# Fitting a helical minibinder to a helix-destabilizing protein

How does a bundle of helices grip a surface made mostly of strands? It has to cover greasy side chains without crowding them, and replace the water it strips from polar groups. We follow that problem with a 92-residue minibinder and a helix-destabilizing protein from Alphaproteobacteria. Every structure and outcome here is computed, and none comes from an assay.

Our target: MLSFSLTGSIGCVLTAAPDELTLAISSVLDRDGEPSRVAWVLCAARDLGLRTKILQHLREGDLVSIEGEIEQRRRQVGDLAFHSVAFVARSIERLPSPSEGDAP

Our starting binder: MSEEEEAEELIEKIKEYIEQLEGGDPEDVKEFMFEIMVNVRNQYDKFLDSKGNDKQAKKNFKEIKKKKTTKEQKDAVIKQLKEILKEVEKKN

Here is the predicted structure of the unmutated complex.
């Protein structure tokens, strides 16, 4: 079983499939001696309770911690097979943001 | 691999994705097209180390999301891929 842990900001919540939400998460990657860069990860939320939490309690821009499992997917587009890796969320928790203090 | 070789590889990959999407039925490619956008954005981001790229990516995803039909979403993805392709070619 391959698992993942991801911290990042919700960039967009999409409905690309009938039984799942897709989260486009932007995560900052820091490495010593190199400039920071942003990586995008698509996370799938299939569990009804998790989908409900996302739709009712999370917003684009929220900083989140996501835990889940990695699945290999194979898709057919015309005559070509497309292989991808799905990041399937088991849990999502909103994290406090340093900028939540909003006094001017 | 040199930065020039990486850019050429990305250019060829983007062209391949556009061809696949243009030839595919919108419903067959529905789940696939967001994965393509993420893959392309991640590889393209190697050439841009800025939050400006992140802001543009968020705008691009939202534009696709608001389309009413899967065909319109596919057309928007193809347009955005062509725009990225043009930018990668310009910087190379």
């Amino acid at each position: 079983m391959l698992s993942f842990s991801l911290t990042g900001s919700i960039g967009c919540v999409l409905t690309a499939a009938p039984d799942e939400l897709t989260l486009a998460i932007s995560s900052v990657l820091d490495r010593d001696g190199e400039p920071s860069r942003v990586a995008w990860v698509l996370c799938a939320a299939r569990d009804l309770g998790l989908r409900t939490k996302i739709l009712q309690h999370l917003r684009e821009g929220d900083l989140v911690s996501i835990e889940g499992e990695i699945e290999q997917r194979r898709r057919q587009v015309g005559d070509l097979a497309f292989h991808s890796v799905a990041f399937v969320a088991r849990s999502i928790e909103r994290l406090p943001s340093p900028s939540e203090g909003d006094a001017p | 691999m040199s930065e020039e070789e990486e850019a050429e590889e990305l250019i060829e990959k983007i062209k391949e994705y556009i061809e696949q999407l243009e030839g595919g039925d919108p419903e067959d490619v529905k789940e696939f097209m967001f994965e393509i956008m993420v893959n392309v954005r991640n590889q393209y981001d190697k050439f841009l180390d800025s939050k400006g790229n992140d802001k543009q990516a968020k705008k691009n995803f939202k534009e696709i999301k608001k389309k009413k039909t899967t065909k319109e979403q596919k057309d928007a993805v193809i347009k955005q891929l062509k725009e990225i392709l043009k930018e990668v070619e310009k910087k190379n």

Substitutions are always in the binder. Each variant is built on, and compared with, the best design so far, which we call the reference.

## 1. Positions 20, 30 and 34

We begin with p.Gln20Trp, p.Lys30Leu and p.Phe34Thr, and the variant is predicted to bind worse. Originally, Gln20 in helix 1 rests on target Leu80, loop residue Lys30 on target Ala16, and Phe34 in helix 2 on target Leu14 and Ala16. The variant has no reliable placement, so we cannot trace the cause. We keep the starting design.

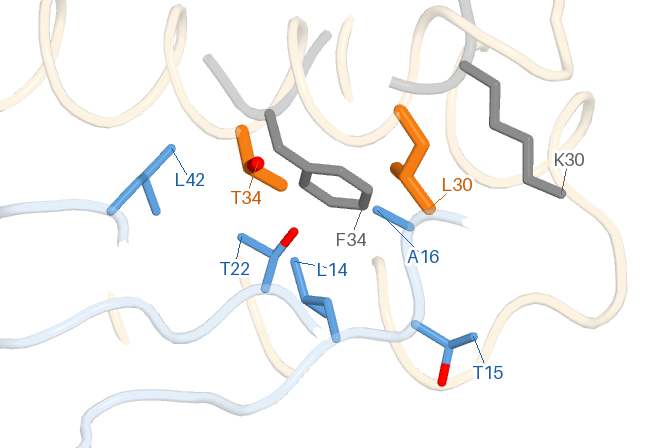
Here are p.Phe34Thr and p.Lys30Leu near target Leu14 and Ala16, with old side chains gray, new ones orange and target residues blue. Here and below, any dashes link polar atoms that lie close in one sampled model; the description keeps to bonds found in a majority of the models.

## 2. Positions 24, 35 and 53

Combining p.Gly24Thr, p.Glu35Asp and p.Asn53Ala gives better predicted binding. In the loop, Thr24 reaches target Val77 and Phe82, where glycine made no lasting contact. In helix 2, the shorter Asp35 keeps the hydrogen bond to target Ser84 but gives up Leu42 and the salt bridge to Arg75, which now pairs with binder Asp28. Position 53, in helix 3, stays unengaged.

The added hydrophobic contact may help offset polar links lost from binder Glu31, Lys62 and Lys65. All three substitutions enter the reference.

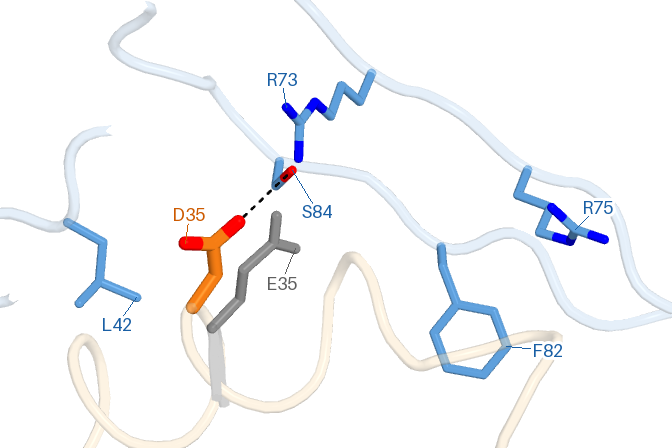
We see p.Glu35Asp beside target Leu42, Arg75 and Ser84.

## 3. Positions 31, 45 and 51

With p.Glu31Leu, p.Asp45Gly and p.Lys51Arg, the design is predicted to bind worse. Loop residue Glu31 only grazes target Arg73, whereas leucine meets target Ala16. Gly45 loses aspartate's faint contact with target Arg37, Val38 and Trp40, and position 51 in helix 3 remains uninvolved. These contacts explain little, although glycine could loosen helix 2. The reference stands.

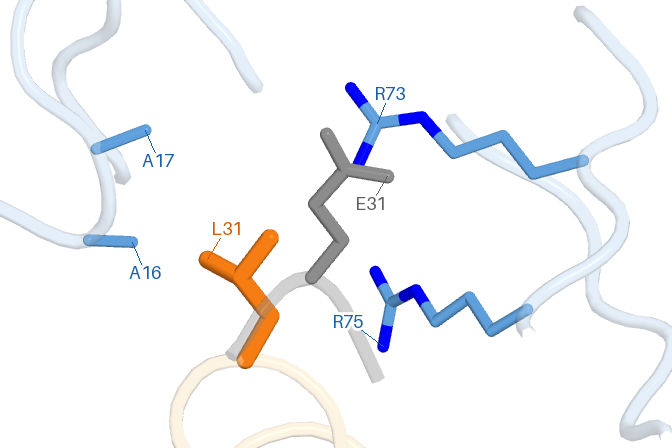
The view shows p.Glu31Leu with target Ala16, Arg73 and Arg75.

## 4. Positions 34, 54 and 92

Next come p.Phe34Leu, p.Asp54Ala and p.Asn92Gln, which together are predicted to bind better. Phe34 lies against target Leu14 and Ala16, while leucine just brushes Ala16, Thr22 and Leu42. In helix 3, Ala54 skims target Val38 and Trp40, where aspartate pressed on Val38. Terminal position 92 stays clear of the target.

Contact actually thins, with binder Lys58 also leaving target Trp40, so the gain has no obvious structural explanation. We carry all three forward.

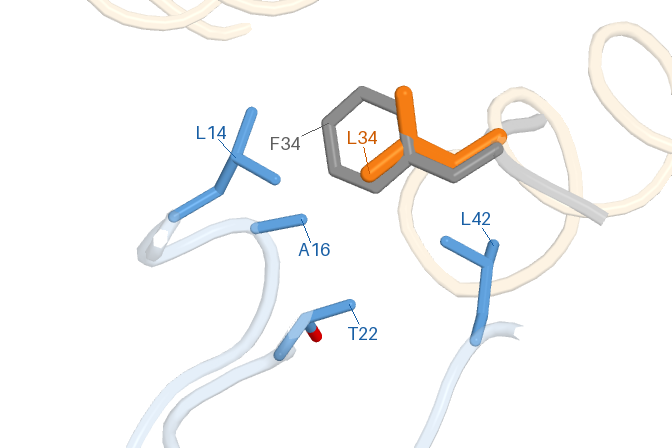
Target Leu14, Ala16, Thr22 and Leu42 surround p.Phe34Leu.

## 5. Positions 28, 34 and 61

The set p.Asp28Gly, p.Leu34Phe and p.Phe61Met is predicted to bind much worse, and no trustworthy complex emerges. Glycine removes the loop carboxylate that pairs with target Arg75. Methionine replaces a helix 3 ring lying against target Cys12, Ala24 and Trp40. Either could matter, as could the returning bulk at position 34. None is retained.

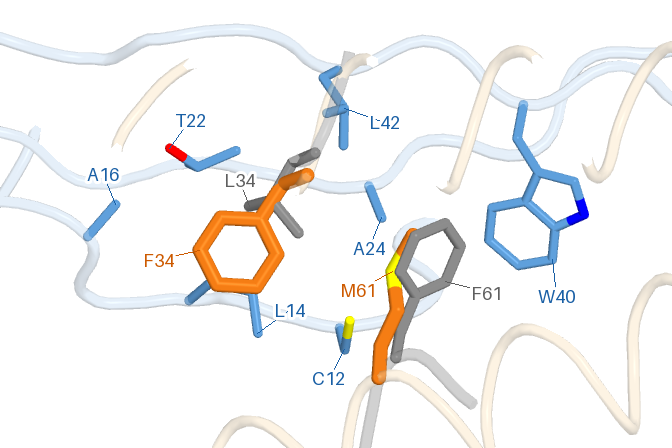
Here p.Phe61Met and p.Leu34Phe appear with target Cys12, Leu14, Ala24 and Trp40.

## 6. Positions 36 and 54

Now take p.Ile36Leu and p.Ala54Glu: the pair is predicted to bind better. Position 36, in helix 2, has no steady partner before or after. Glu54 turns alanine's light touch into firm contact with target Val38 and Trp40 and hydrogen-bonds to target Ser26. Binder Lys58 also returns to that tryptophan.

Glutamate plausibly suits this spot because its methylenes cover hydrophobic surface while its tip reaches a hydroxyl, though we never see it introduced alone. This becomes the reference.

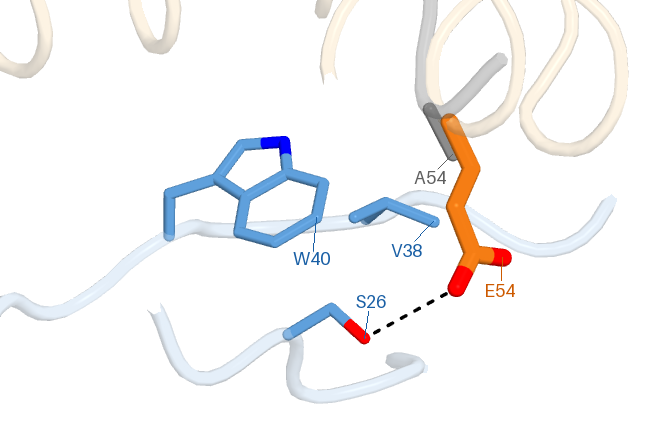
We look at p.Ala54Glu alongside target Ser26, Val38 and Trp40.

## 7. Positions 20, 31 and 38

Introducing p.Gln20Ala, p.Glu31Pro and p.Val38Ala makes predicted binding far worse. Ala20 only skims target Leu80 and Phe82, which glutamine covers. Pro31 touches target Arg75 but cannot form the salt bridge that Glu31 makes in the current reference. In helix 2, shrinking binder Val38 preserves contact with target Leu42 but loses Trp40. Binder Thr24 and Val29 also leave target Phe82, so both aromatic residues lose cover. We discard the variant.

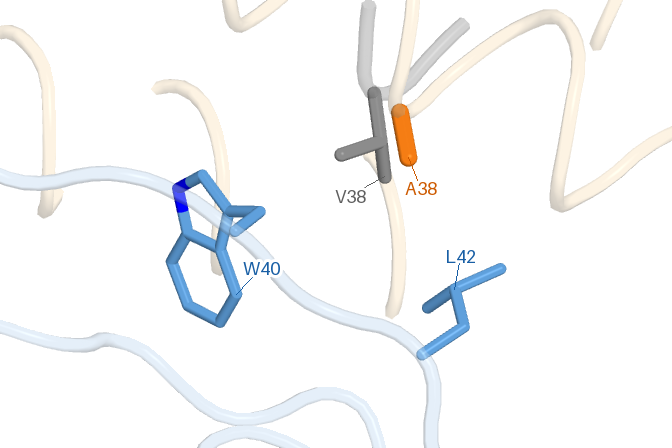
The binder's p.Val38Ala is drawn with target Trp40 and Leu42.

## 8. Positions 34, 54 and 61

A variant carrying p.Leu34Ile, p.Glu54Gln and p.Phe61Trp is predicted to bind much worse. Ile34 sits more firmly on target Leu42, and Trp61 adds target Leu14 to phenylalanine's partners. Gln54 keeps the bond to target Ser26 but loses Trp40.

Elsewhere, binder Lys62 loses its salt bridge to target Glu60, and binder Lys65 its hydrogen bond to the target's Val13 backbone, both present in the current reference. Perhaps the larger ring displaces helix 3. The reference is unchanged.

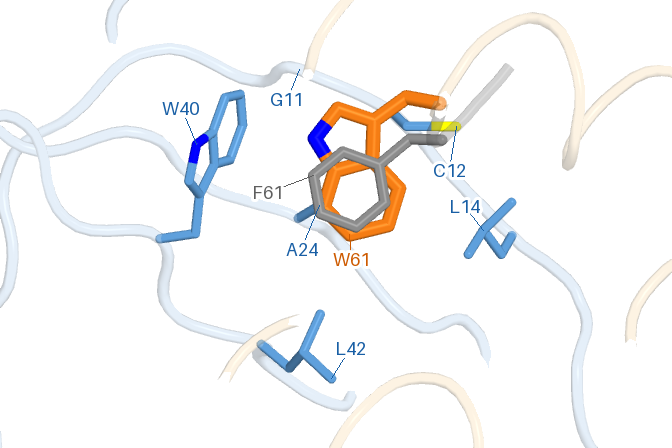
Around p.Phe61Trp are target Cys12, Leu14, Ala24 and Trp40.

## 9. Positions 32 and 35

For p.Phe32Ser with p.Asp35Tyr, predicted binding is far worse. Loop residue Phe32 spans target Phe82, His83 and Ser84, whereas serine meets Arg75 instead. Tyr35 touches target Leu42, Arg75 and Ser84 but lacks aspartate's hydrogen bond. Binder Gln20 and Thr24 also leave target Phe82, and new helix 1 contacts apparently cannot compensate. We keep neither substitution.

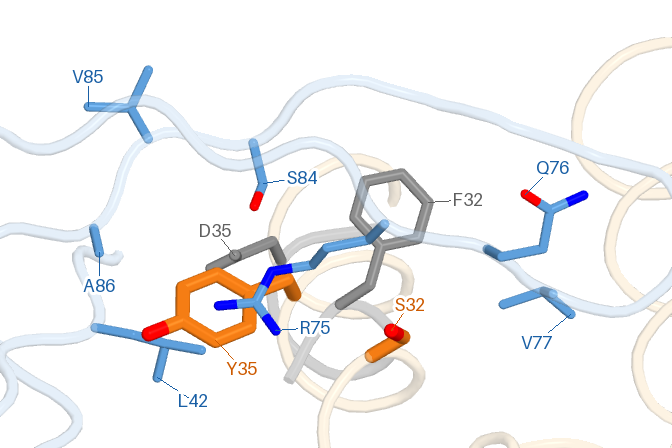
Both p.Phe32Ser and p.Asp35Tyr are shown near target Leu42, Arg75 and Ser84.

## 10. Positions 31, 38 and 57

Together, p.Glu31Asp, p.Val38Trp and p.Ala57Leu are predicted to bind much worse. The binder's placement becomes uncertain. In the reference, binder Val38 and helix 3 residue Ala57 both contact target Trp40, so enlarging them may crowd its ring. Shortening Glu31 could also strain the salt bridge to target Arg75. All three are dropped.

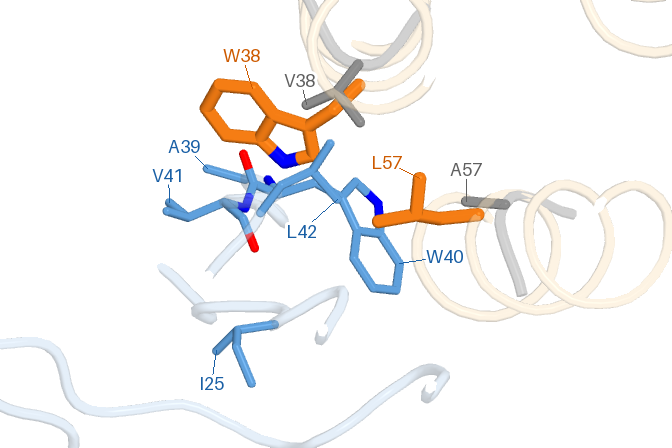
Overlaid on the earlier design's pose, p.Val38Trp and p.Ala57Leu appear beside target Trp40 and Leu42.

## 11. Positions 20 and 38

Here we have just p.Gln20Ala and p.Val38Ala, and the prediction is far worse binding. Ala20 keeps target Leu80 but loses Phe82, while Ala38 keeps target Leu42 but loses Trp40. Variant 7 therefore does not need its proline to suffer a large decline, although we cannot divide the cost between the alanines. We stay with the reference.

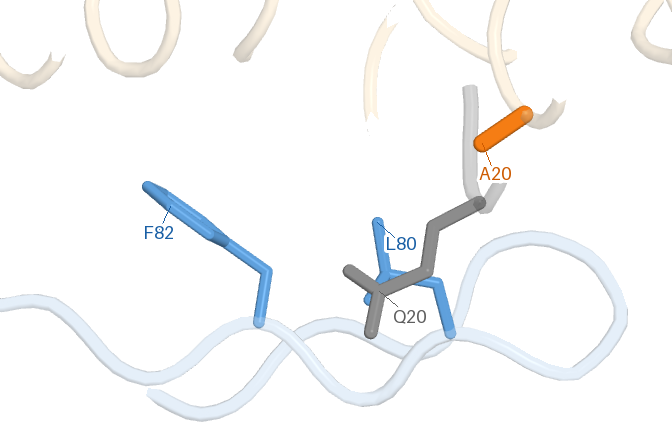
This is p.Gln20Ala next to target Leu80 and Phe82.

## 12. Positions 32, 45 and 61

The combination of p.Phe32Gln, p.Asp45Asn and p.Phe61Val is predicted to bind much worse, with no dependable binding geometry. Asp45 merely grazes target Trp40, so suspicion falls on the phenylalanines. Their replacement removes a ring from each end of the interface, one by target Phe82 and one by target Trp40. Nothing carries forward.

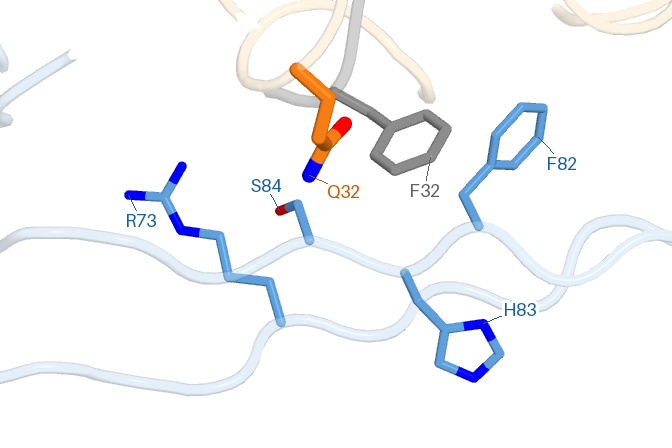
Laid onto the earlier design's pose, p.Phe32Gln is shown with target Phe82, His83 and Ser84.

## 13. Positions 20, 32 and 48

When we make p.Gln20Ala, p.Phe32Ala and p.Leu48Ile, the design is predicted to bind worse. Ala20 trades target Phe82 for Val77, and Ala32 abandons target Phe82, His83 and Ser84 for Arg75. Loop position 48 remains unengaged.

Uncovering target Phe82 may again be costly. The decline is milder than in variant 11, which hints that binder Val38, retained here, matters. The reference holds.

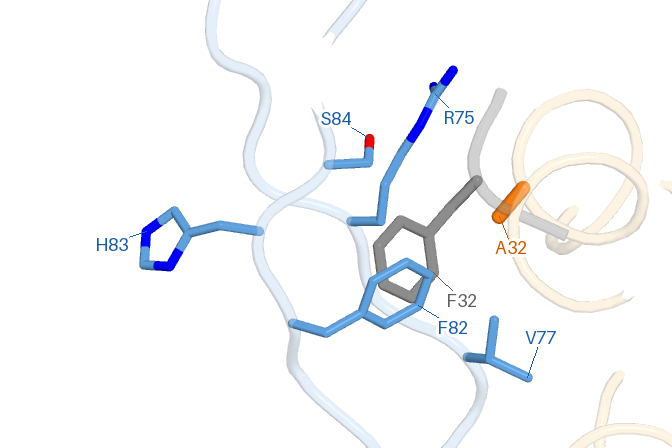
We see p.Phe32Ala among target Arg75, Phe82, His83 and Ser84.

## 14. Positions 32 and 58

Pairing p.Phe32Ser with p.Lys58Ala yields much worse predicted binding. Ser32 shifts from phenylalanine's partners to target Arg75 and hydrogen-bonds to the target's Gln76 backbone. In helix 3, Ala58 only brushes target Trp40, against which lysine lays its long chain. The new polar contact seems a poor exchange for the lost packing, and we set both aside.

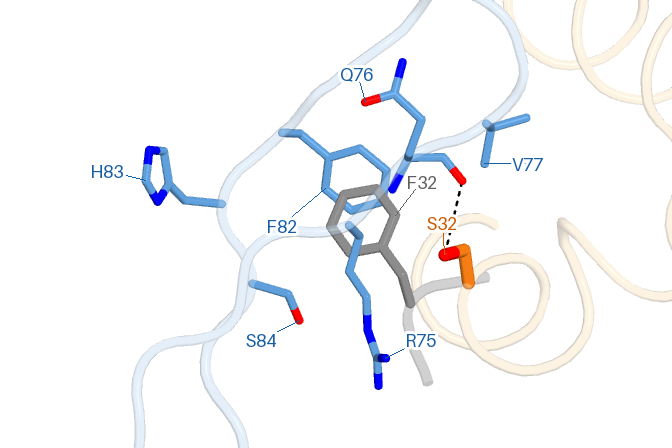
Target Arg75, Gln76 and Phe82 accompany p.Phe32Ser.

## 15. Positions 32, 46 and 58

With p.Phe32Thr, p.Lys46Gln and p.Lys58Gln, the variant is predicted to bind far worse. Thr32 reaches target Val77 and Phe82 but not His83 or Ser84. Gln46, in helix 2, loses lysine's slight contact with target Arg37. Gln58 leaves target Trp40 to hydrogen-bond with the target's Gly11 backbone. Again, a backbone bond appears not to repay lost aromatic contact. We retain the reference.

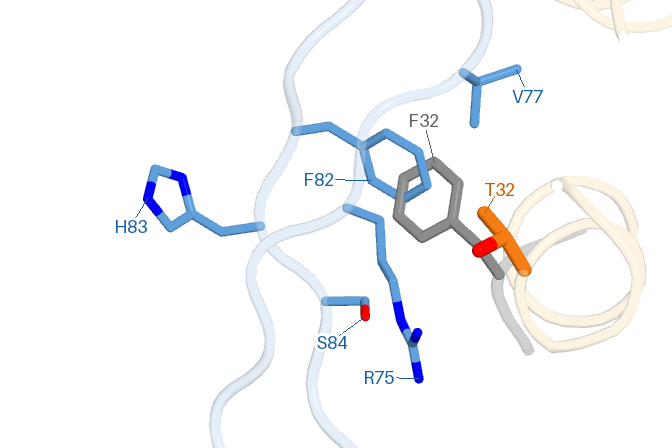
Here is p.Phe32Thr with target Val77, Phe82, His83 and Ser84.

## 16. Positions 29, 31 and 61

The substitutions p.Val29Lys, p.Glu31Tyr and p.Phe61Trp are predicted to make binding much worse. In the loop, Lys29 meets target Val77 where valine met Phe82, and Tyr31 touches target Arg75 without a salt bridge. Trp61 again adds target Leu14, but binder Thr24 leaves target Phe82. The disturbed loop could explain the decline, so we cannot blame tryptophan alone. None is adopted.

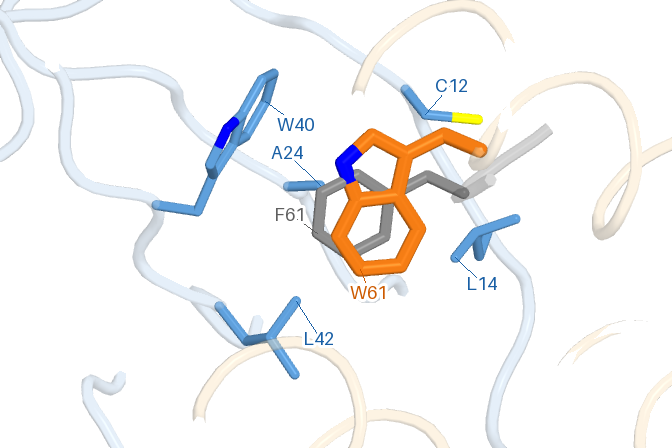
The close-up shows p.Phe61Trp with target Cys12, Leu14, Ala24 and Trp40.

## What this target asks of a binder

Our best design is variant 6, which has a confidently modelled interface and is predicted to bind far better than the start. It carries p.Gly24Thr, p.Phe34Leu, p.Glu35Asp, p.Ile36Leu, p.Asn53Ala, p.Asp54Glu and p.Asn92Gln.

Its sequence: MSEEEEAEELIEKIKEYIEQLEGTDPEDVKEFMLDLMVNVRNQYDKFLDSKGAEKQAKKNFKEIKKKKTTKEQKDAVIKQLKEILKEVEKKQ

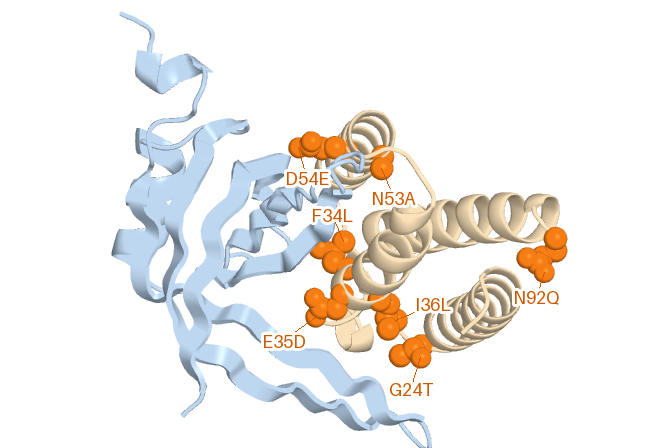
In the whole complex, the target is pale blue, the binder pale orange, and side chains differing from the start are orange spheres.

The predictions favor covering two aromatic landmarks, though every inference comes from grouped substitutions. Around target Phe82, they favor a binder ring at Phe32, supported by the carbon surfaces of Gln20, Thr24 and Val29. Around target Trp40, they favor compact binder Val38 and Ala57, long Glu54 and Lys58, and Phe61, with leucine at position 34 closer to target Leu14.

Polar partners complete the modelled fit. Binder Asp28 and Glu31 engage target Arg75, binder Asp35 bonds to target Ser84, and binder Glu54 to target Ser26. Binder Asn42 bonds to the target's Trp40 backbone, while binder Lys62 and Lys65 pair with target Glu60.

The predictions argue against small or polar residues at binder position 32, against replacing Phe61 or resizing binder Val38, and against trading aromatic contact for a backbone hydrogen bond.